# Side-chain swaps in a minibinder against a DUF1398 protein

The target is a bacterial DUF1398 domain-containing protein.

Target sequence: MAFTLSAIQQAHQQFTGVDFPKLFKAFKDMGMTYNIVNIQDGTATYVHQSEDDIVTSSVKSNHPVAQKSNKTIVQDVLTRHQQGQTDFETFCDEMAEAGIYKWHIDIQAGTCTYIDLQDQAVISELIPQ

Starting binder sequence: RFWFWAFQPAEDYPLYRAHRRAVRAMYRFARGEISREEAERALEEAERVFAELVAAGLMPYMRPAYEALFRRWREALRRR

The two are predicted to dock like this:
């Protein structure tokens, strides 16, 4: 499967929020290793095992990213979002307020790691598959 | 769990749009900005789209999460 923005967008349209096993399989079949969502600059980066990164626009938070993270607040933001109680834009704003500026989705491990402005991992969780 | 938010949602997929409208409606309802009837209409639309996907066999992994969310929202509407 080709590693292209079009293929990535099609996989998101078909599977994101609906069928995570198929989303991850599609990304793995493209040779993707990471998806990085940066809410400070509003970009999504897709990293490949051997090809150049694909960078595209995403959501930039409306709230400045707090200089110090608070793990308890980050967990609350995650819990409410995981329950479907916030949309993606609100989730990004709440994460920024809690001190998170980006997260790394490791496609092979199936993990998501939330990272503060000191580039420290605050929370790392398995993505359900 | 992670499936609502770790990835940028596909805004043109009908369930995502209906879910987002319901999320925003429930948020505004909780703040007193819209009526119970307005919030209920958004919730009913999301439930209808979800039910169609379940009937088509297209919700094997996400079904329990949406069902729990709709139950929680119905409880919130009843309390006001």
């Amino acid at each position: 499967m080709a590693f292209t923005l079009s293929a990535i967008q099609q996989a998101h349209q078909q599977f994101t929020g609906v069928d995570f096993p198929k989303l991850f399989k599609a990304f793995k079949d493209m040779g993707m290793t990471y998806n990085i969502v940066n809410i400070q600059d509003g970009t999504a980066t897709y990293v490949h095992q051997s090809e150049d990164d694909i960078v595209t626009s995403s959501v930039k938070s409306n709230h400045p990213v707090a200089q110090k993270s608070n793990k308890t607040i980050v967990q609350d933001v995650l819990t409410r979002h995981q329950q479907g109680q916030t949309d993606f834009e609100t989730f990004c704003d709440e994460m920024a307020e809690a001190g998170i500026y980006k997260w790394h989705i490791d496609i092979q491990a199936g993990t998501c790691t939330y990272i503060d402005l000191q580039d420290q991992a605050v929370i790392s969780e398995l993505i359900p598959q | 769990r992670f499936w609502f938010w770790a990835f940028q949602p596909a805004e043109d997929y009908p369930l995502y749009r209906a879910h987002r409208r319901a999320v925003r409606a429930m948020y505004r309802f909780a703040r007193g900005e819209i009526s119970r009837e307005e919030a209920e209409r958004a919730l009913e639309e999301a439930e209808r789209v979800f039910a169609e996907l379940v009937a088509a066999g297209l919700m094997p992994y996400m079904r329990p999460a949406y069902e729990a969310l709709f139950r929680r929202w119905r409880e919130a509407l009843r309390r006001r």

Every structure and every change in binding described here comes from computation, not from measurement.

## Phe7→Ile and Trp73→Lys

The starting binder is the first template, meaning the best design so far. What happens when it takes Phe7→Ile in its opening loop and Trp73→Lys in helix 3?

Computed binding falls sharply, and the variant cannot be placed reliably on the target. Phe7 had nestled among the target's His12, Thr16, Phe20, Leu23, Phe24, Phe27 and Ile105, whereas Trp73 only grazed target Gly84. Removing the ring from that largely hydrophobic pocket is the likelier cause, though the swaps are not tested separately.

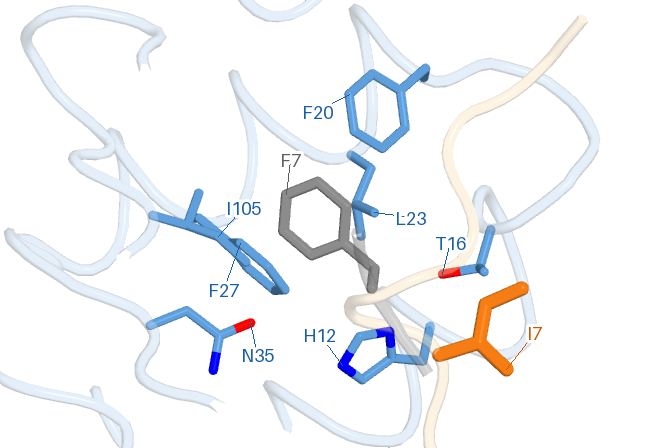
Phe7→Ile, with the old side chain in gray, the new one in orange, and target residues including Phe20, Leu23 and Ile105 in blue. Only one of the repeated predictions is pictured each time, with dashes for its possible hydrogen bonds; the description keeps to bonds found in a majority of the models.

## Trp3→Val and Trp5→Ile

How does the opening loop respond to smaller, branched side chains, Trp3→Val and Trp5→Ile?

The pair is predicted to weaken binding and is dropped. Position 3 trades packing on target Phe20 for a backbone hydrogen bond with Gln82. Position 5 keeps its backbone bond to target His81 but moves from Leu78, Gln82, Phe91 and Tyr114 to Phe20 and Ile127. Lost aromatic surface at either position may be responsible.

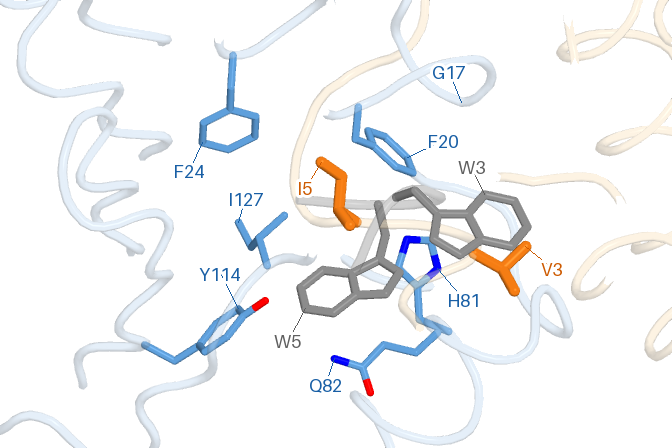
Trp3→Val and Trp5→Ile near target Phe20, His81, Gln82, Tyr114 and Ile127.

## Leu58→Glu

What comes of Leu58→Glu, which puts a negative charge in a binder loop?

Computed binding goes up, and this variant becomes the template. Both side chains merely brush target Val18, although elsewhere binder Ala6 gains packing on target Trp103. The contacts offer no clear explanation for the improvement.

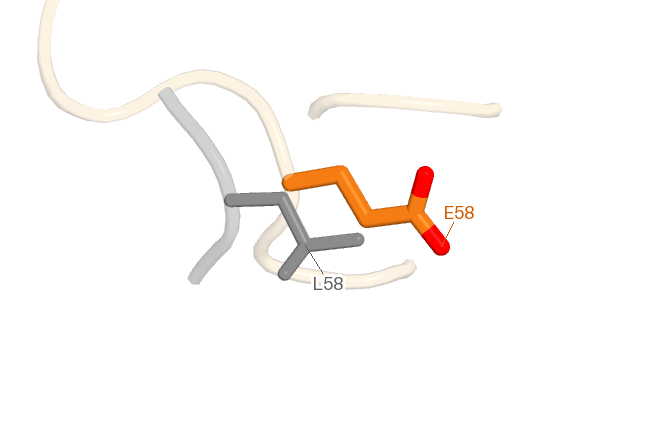
Leu58→Glu, with no target residue near enough to be drawn.

## His19→Thr

In the binder's helix 1, what does exchanging one polar residue for another, His19→Thr, do?

It is predicted to be very harmful, leaving no trustworthy model of the complex, so His19 stays. The histidine hydrogen-bonds to the backbone of target Gly84. Threonine can form such bonds too, but is probably too short to make this one.

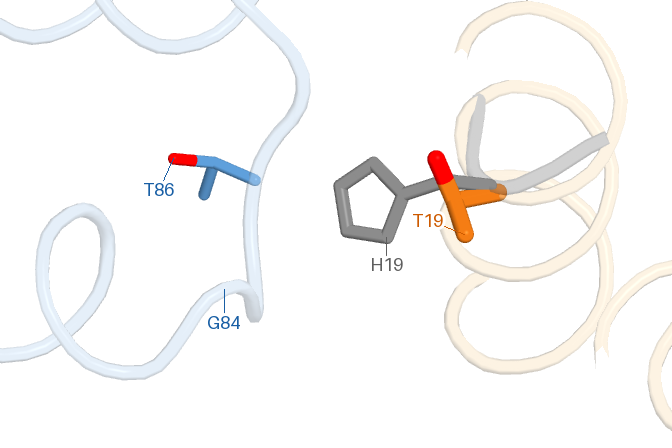
His19→Thr, laid onto the template's pose beside target Gly84 and Thr86.

## Asp12→Asn

Does it matter if Asp12→Asn removes a charge from the opening loop?

Computed binding holds level, and the template is unchanged. The two residues have similar shapes and both only skim target Gln13, so the charge seems to contribute little.

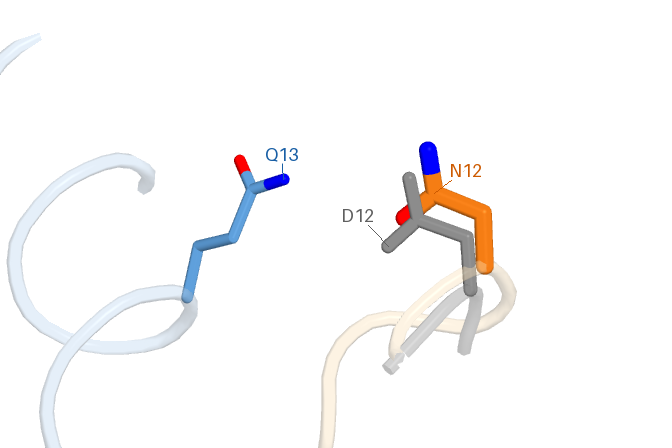
Asp12→Asn next to target Gln13.

## Trp5→Tyr

What follows when Trp5→Tyr gives the opening loop a smaller aromatic ring?

The swap is predicted to be harmless, but brings no gain and is not kept. In the current template, Trp5 lies against target Phe20 and Ile127. Tyrosine rests on target Gly17 instead and preserves the backbone bond to His81, suggesting that the ring has more than one acceptable resting place.

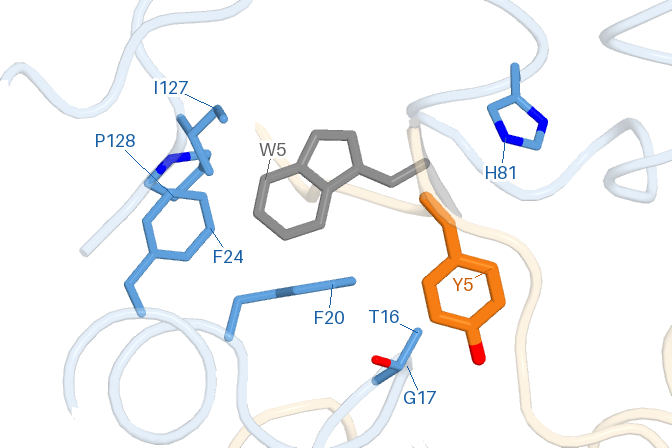
Trp5→Tyr among target Gly17, Phe20, His81 and Ile127.

## Arg72→Tyr

How does the binder fare with Arg72→Tyr, a ring in place of a charge on helix 3?

Predicted binding is about the same, so Arg72 remains. The arginine lightly touches target Gln83 and Gln85, while tyrosine packs against Gln85. Closer contact with this polar side chain appears to be worth little.

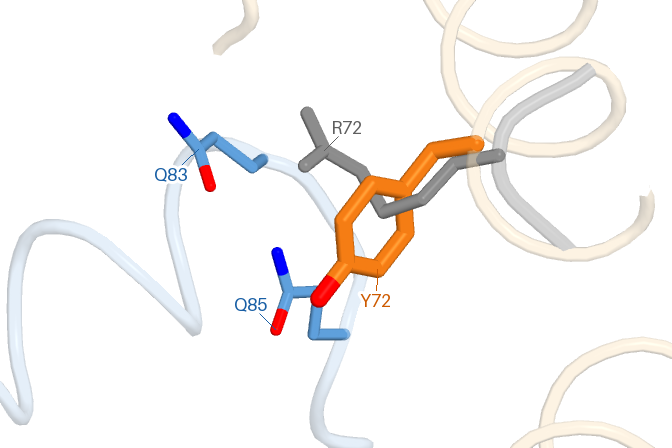
Arg72→Tyr beside target Gln83 and Gln85.

## Gln8→Phe and Met62→Val

What if Gln8→Phe in the opening loop is combined with Met62→Val in helix 3?

Computed binding goes down, and neither swap is kept. Gln8 had leaned on target Phe88, but phenylalanine makes only glancing contact with target His12, Thr16, Val37 and Tyr46. The shorter Val62 keeps target Val18 and adds Gly17, yet loses Phe20. Either loss of packing on an aromatic ring could account for the decline.

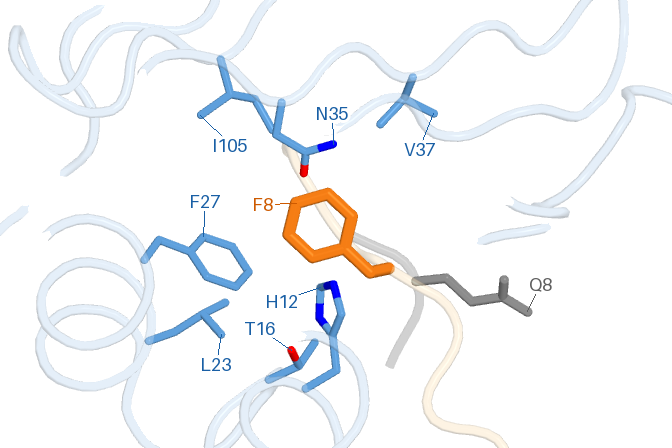
Gln8→Phe with target residues including His12, Thr16 and Val37.

## Phe4→Tyr

What is the effect of adding a hydroxyl to the opening loop through Phe4→Tyr?

The prediction hardly moves, and the template stands. Phe4 sits against target His81 and Gly84, whereas tyrosine just brushes target Phe20. That packing therefore looks dispensable.

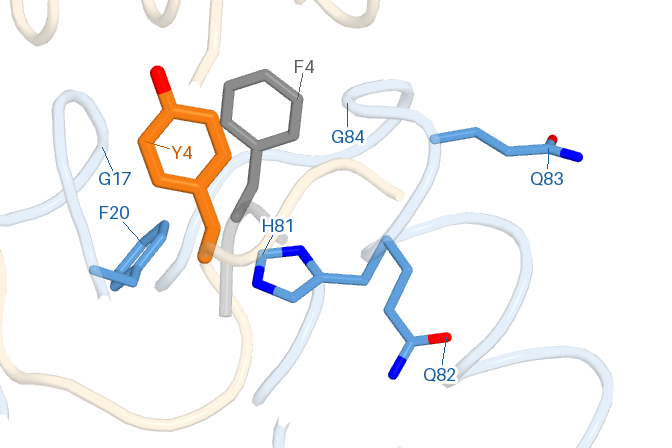
Phe4→Tyr near target Phe20, His81 and Gly84.

## Trp3→Phe and Phe4→Gln

How do the neighboring loop swaps Trp3→Phe and Phe4→Gln work out?

Together they are predicted to be harmless, though they are not carried forward. Phe3 packs against target Gln82 as tryptophan did. The polar Gln4 has only faint contacts with target Gly17, Phe20, His81 and Phe88, while binder Arg20 gains a salt bridge to target Asp87. Position 4 again seems tolerant.

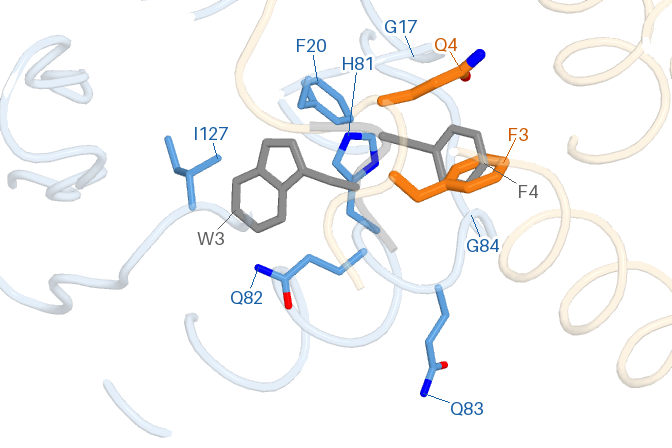
Trp3→Phe and Phe4→Gln with target Phe20, His81, Gln82 and Gly84.

## Tyr61→Gln

What does Tyr61→Gln do in the binder loop leading into helix 3?

It is predicted to weaken binding, so the tyrosine stays. Its ring spans target Asp19, Phe20 and Pro21, of which glutamine retains only Pro21. Binder Trp3 also loses its contact with target Gln82. A broad, flat side chain probably covers this surface better than a slender polar one.

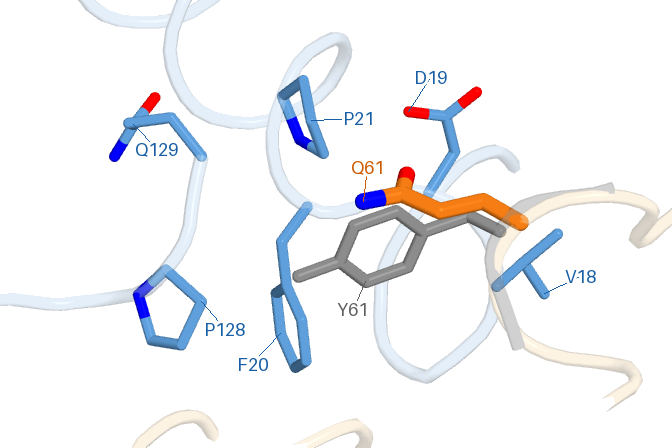
Tyr61→Gln beside target Asp19, Phe20 and Pro21.

## Trp3→Tyr and Val23→Asn

Where does pairing Trp3→Tyr in the opening loop with Val23→Asn in helix 1 lead?

Computed binding drops, and the variant is set aside. Trp3 had packed against target Gln82, but tyrosine only grazes it and Phe20. Val23 had rested on target Gln85 and Thr86, and the more polar asparagine holds only Thr86. Both positions lose packing, so this variant cannot assign the blame.

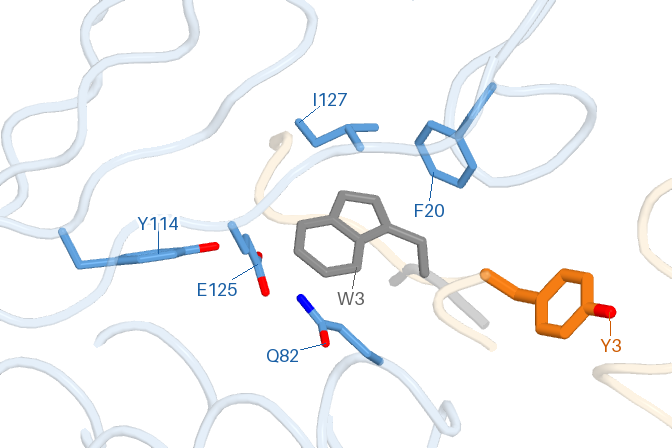
Trp3→Tyr with target residues including Phe20 and Gln82.

## Arg20→Lys and Met62→Ser

What results from Arg20→Lys in the binder's helix 1 alongside Met62→Ser in helix 3?

The combination is predicted to be harmful and is not adopted. Lysine reproduces arginine's packing on target Asp87 and its salt bridge with Glu89. Serine, however, scarcely reaches target Gly17 and Val18, where methionine had covered Val18 and Phe20. Suspicion falls on position 62, which has now been shortened in two unfavorable variants, though never alone.

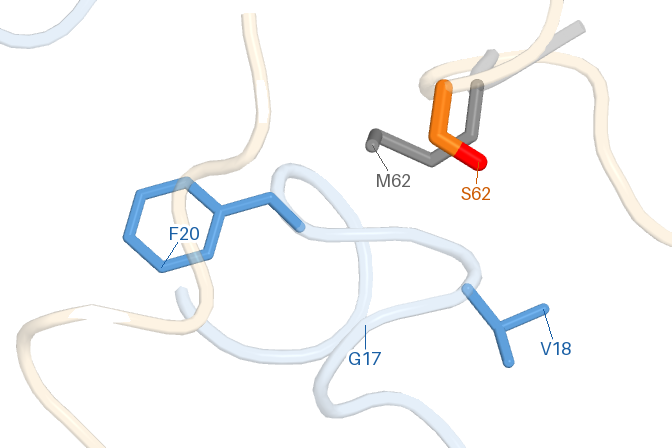
Met62→Ser facing target Gly17, Val18 and Phe20.

## Val23→Gln

How does helix 1 do with a longer, polar side chain, Val23→Gln?

Computed binding goes down steeply, and Val23 is retained. Glutamine keeps valine's packing on target Gln85 and Thr86, extends it to Asp87, and hydrogen-bonds to the backbone of Gly84, Thr86 and Asp87. Elsewhere, binder Ala6 loses its packing on target Trp103.

The added contacts do not explain the result. Perhaps stripping water from an amide costs more here than its bonds repay, which would also fit the asparagine variant.

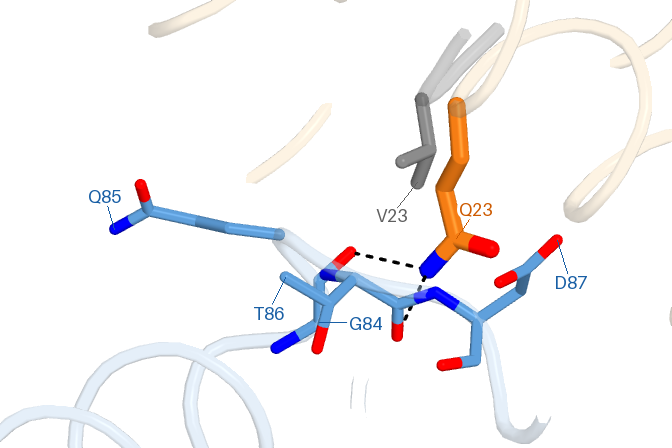
Val23→Gln against target Gly84, Gln85, Thr86 and Asp87.

## Ala6→Leu

What happens when Ala6→Leu adds bulk to the opening loop?

The swap is predicted to strengthen binding and joins Glu58 in the template. Alanine packed against target Trp103 and Ile105. Leucine packs against Phe20 and Ile105 while preserving the backbone hydrogen bond to Trp103, plausibly filling hydrophobic space that a methyl group leaves open. Nearby, binder Trp3 gains contact with target Pro128, and binder Trp5 with target Thr16 and Phe88.

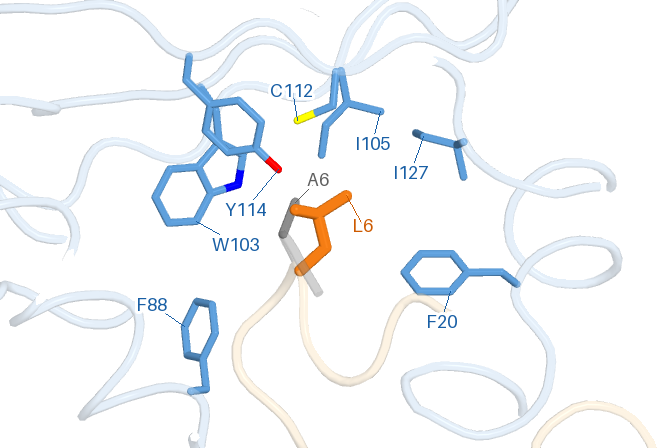
Ala6→Leu among target Phe20, Trp103, Ile105 and Cys112.

## Arg20→Ser and Tyr27→Arg

What comes of moving a positive charge along helix 1 with Arg20→Ser and Tyr27→Arg?

Computed binding rises, and both swaps enter the template. Ser20 gives up the salt bridge to target Glu89, but stays against Asp87 and now hydrogen-bonds to it. Tyr27 had no lasting contact, whereas Arg27 forms a salt bridge with target Glu94, despite lying near the target's positive Arg80. The new polar pairings seem to outweigh the costs, though neither swap can be credited alone.

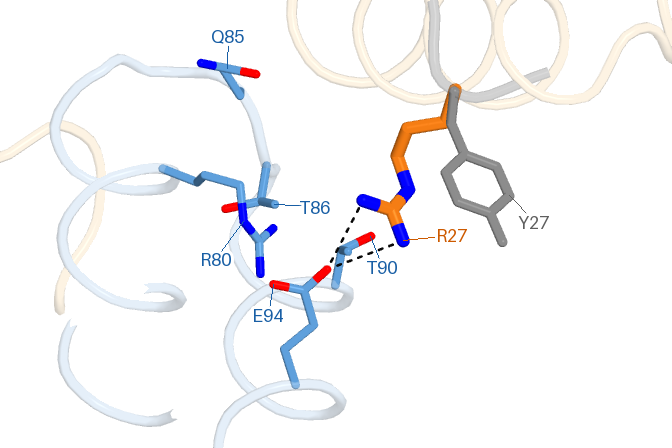
Tyr27→Arg with target residues including Arg80 and Glu94.

## Trp3→Tyr

How does the loop swap Trp3→Tyr behave by itself on this template?

It is predicted to be harmless, with no gain to carry forward. Tyrosine keeps tryptophan's contacts with target Phe20, Ile127 and Pro128, adds Gln82, and hydrogen-bonds to Glu125 and the backbone of Leu126. This points to Val23→Asn as the trouble in the earlier pair, although the template has since changed.

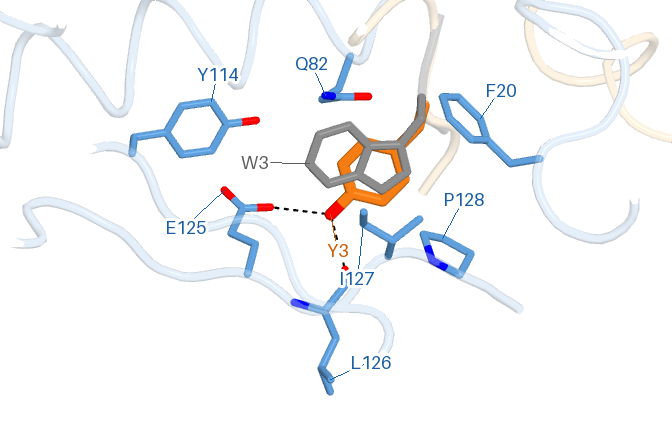
Trp3→Tyr near target Phe20, Gln82, Glu125, Leu126, Ile127 and Pro128.

## Gln8→Pro and Tyr13→Asn

What do Gln8→Pro and Tyr13→Asn do to the opening loop's predicted grip?

They leave it essentially unchanged, and the template stays. Proline retains glutamine's packing on target Ser58 and Phe88 but loses Val59. Position 13 lets go of target Val18 and only skims target Gln13. New contacts may compensate, as binder Leu6 reaches target Tyr114 and binder Tyr66 bonds to the backbone of target Gly17.

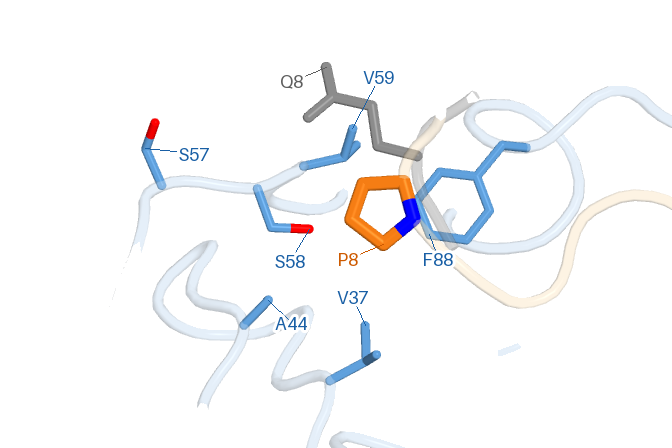
Gln8→Pro beside target Ser58, Val59 and Phe88.

## Pro64→Glu

Does Pro64→Glu in the binder's helix 3 make a difference?

Computed binding stays about where it was, and the swap is not kept. Neither residue makes sustained contact with the target, which fits the lack of effect.

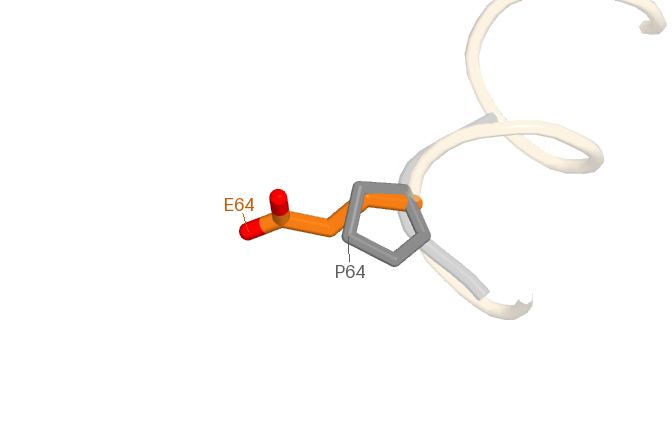
Pro64→Glu, with no target residue close enough to appear.

## What this target wants from a binder

The best design overall carries Ala6→Leu, Arg20→Ser, Tyr27→Arg and Leu58→Glu. Its computed binding is far better than the starting binder's, and its interface is modelled with confidence.

Final binder sequence: RFWFWLFQPAEDYPLYRAHSRAVRAMRRFARGEISREEAERALEEAERVFAELVAAGEMPYMRPAYEALFRRWREALRRR

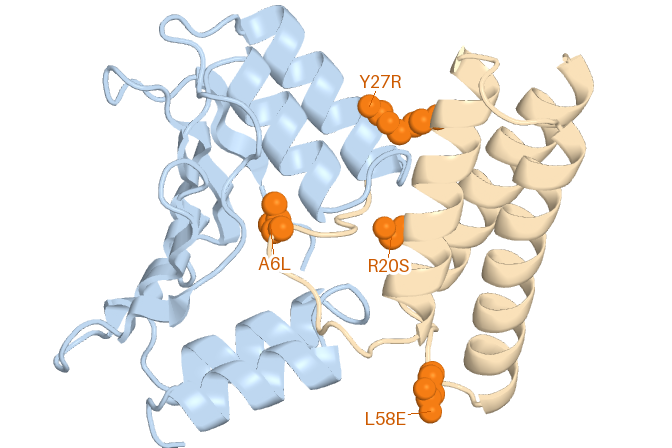
The whole final complex, with the target in pale blue, the binder in pale orange, and side chains that differ from the start as orange spheres.

The predictions favor an opening loop that fills the hydrophobic site around target Phe20 and Ile105, with leucine at binder position 6 and, probably, phenylalanine at 7. Binder positions 3 and 5 accept other aromatic rings, while position 4 is more permissive. At position 8, the tolerated residues are those that stay against target Phe88.

Along helix 1, the predictions favor His19 for its bond to target Gly84 and the compact, nonpolar Val23 against target Gln85 and Thr86. The binder's Ser20 and Arg27, favored as a pair, join its untested Arg24 in engaging the target's acidic Asp87, Glu89 and Glu94. The target surface from Val18 to Pro21 appears to suit a ring at binder position 61 and a long hydrophobic side chain at 62. Binder Glu58 is preferred to leucine for reasons the contacts leave open.

The predictions argue against threonine at binder position 19, amides at 23 and glutamine at 61. Less directly, they discourage shrinking positions 7 or 62, or removing the rings at 3 and 5 together. Extra hydrogen bonds alone are no assurance of stronger computed binding.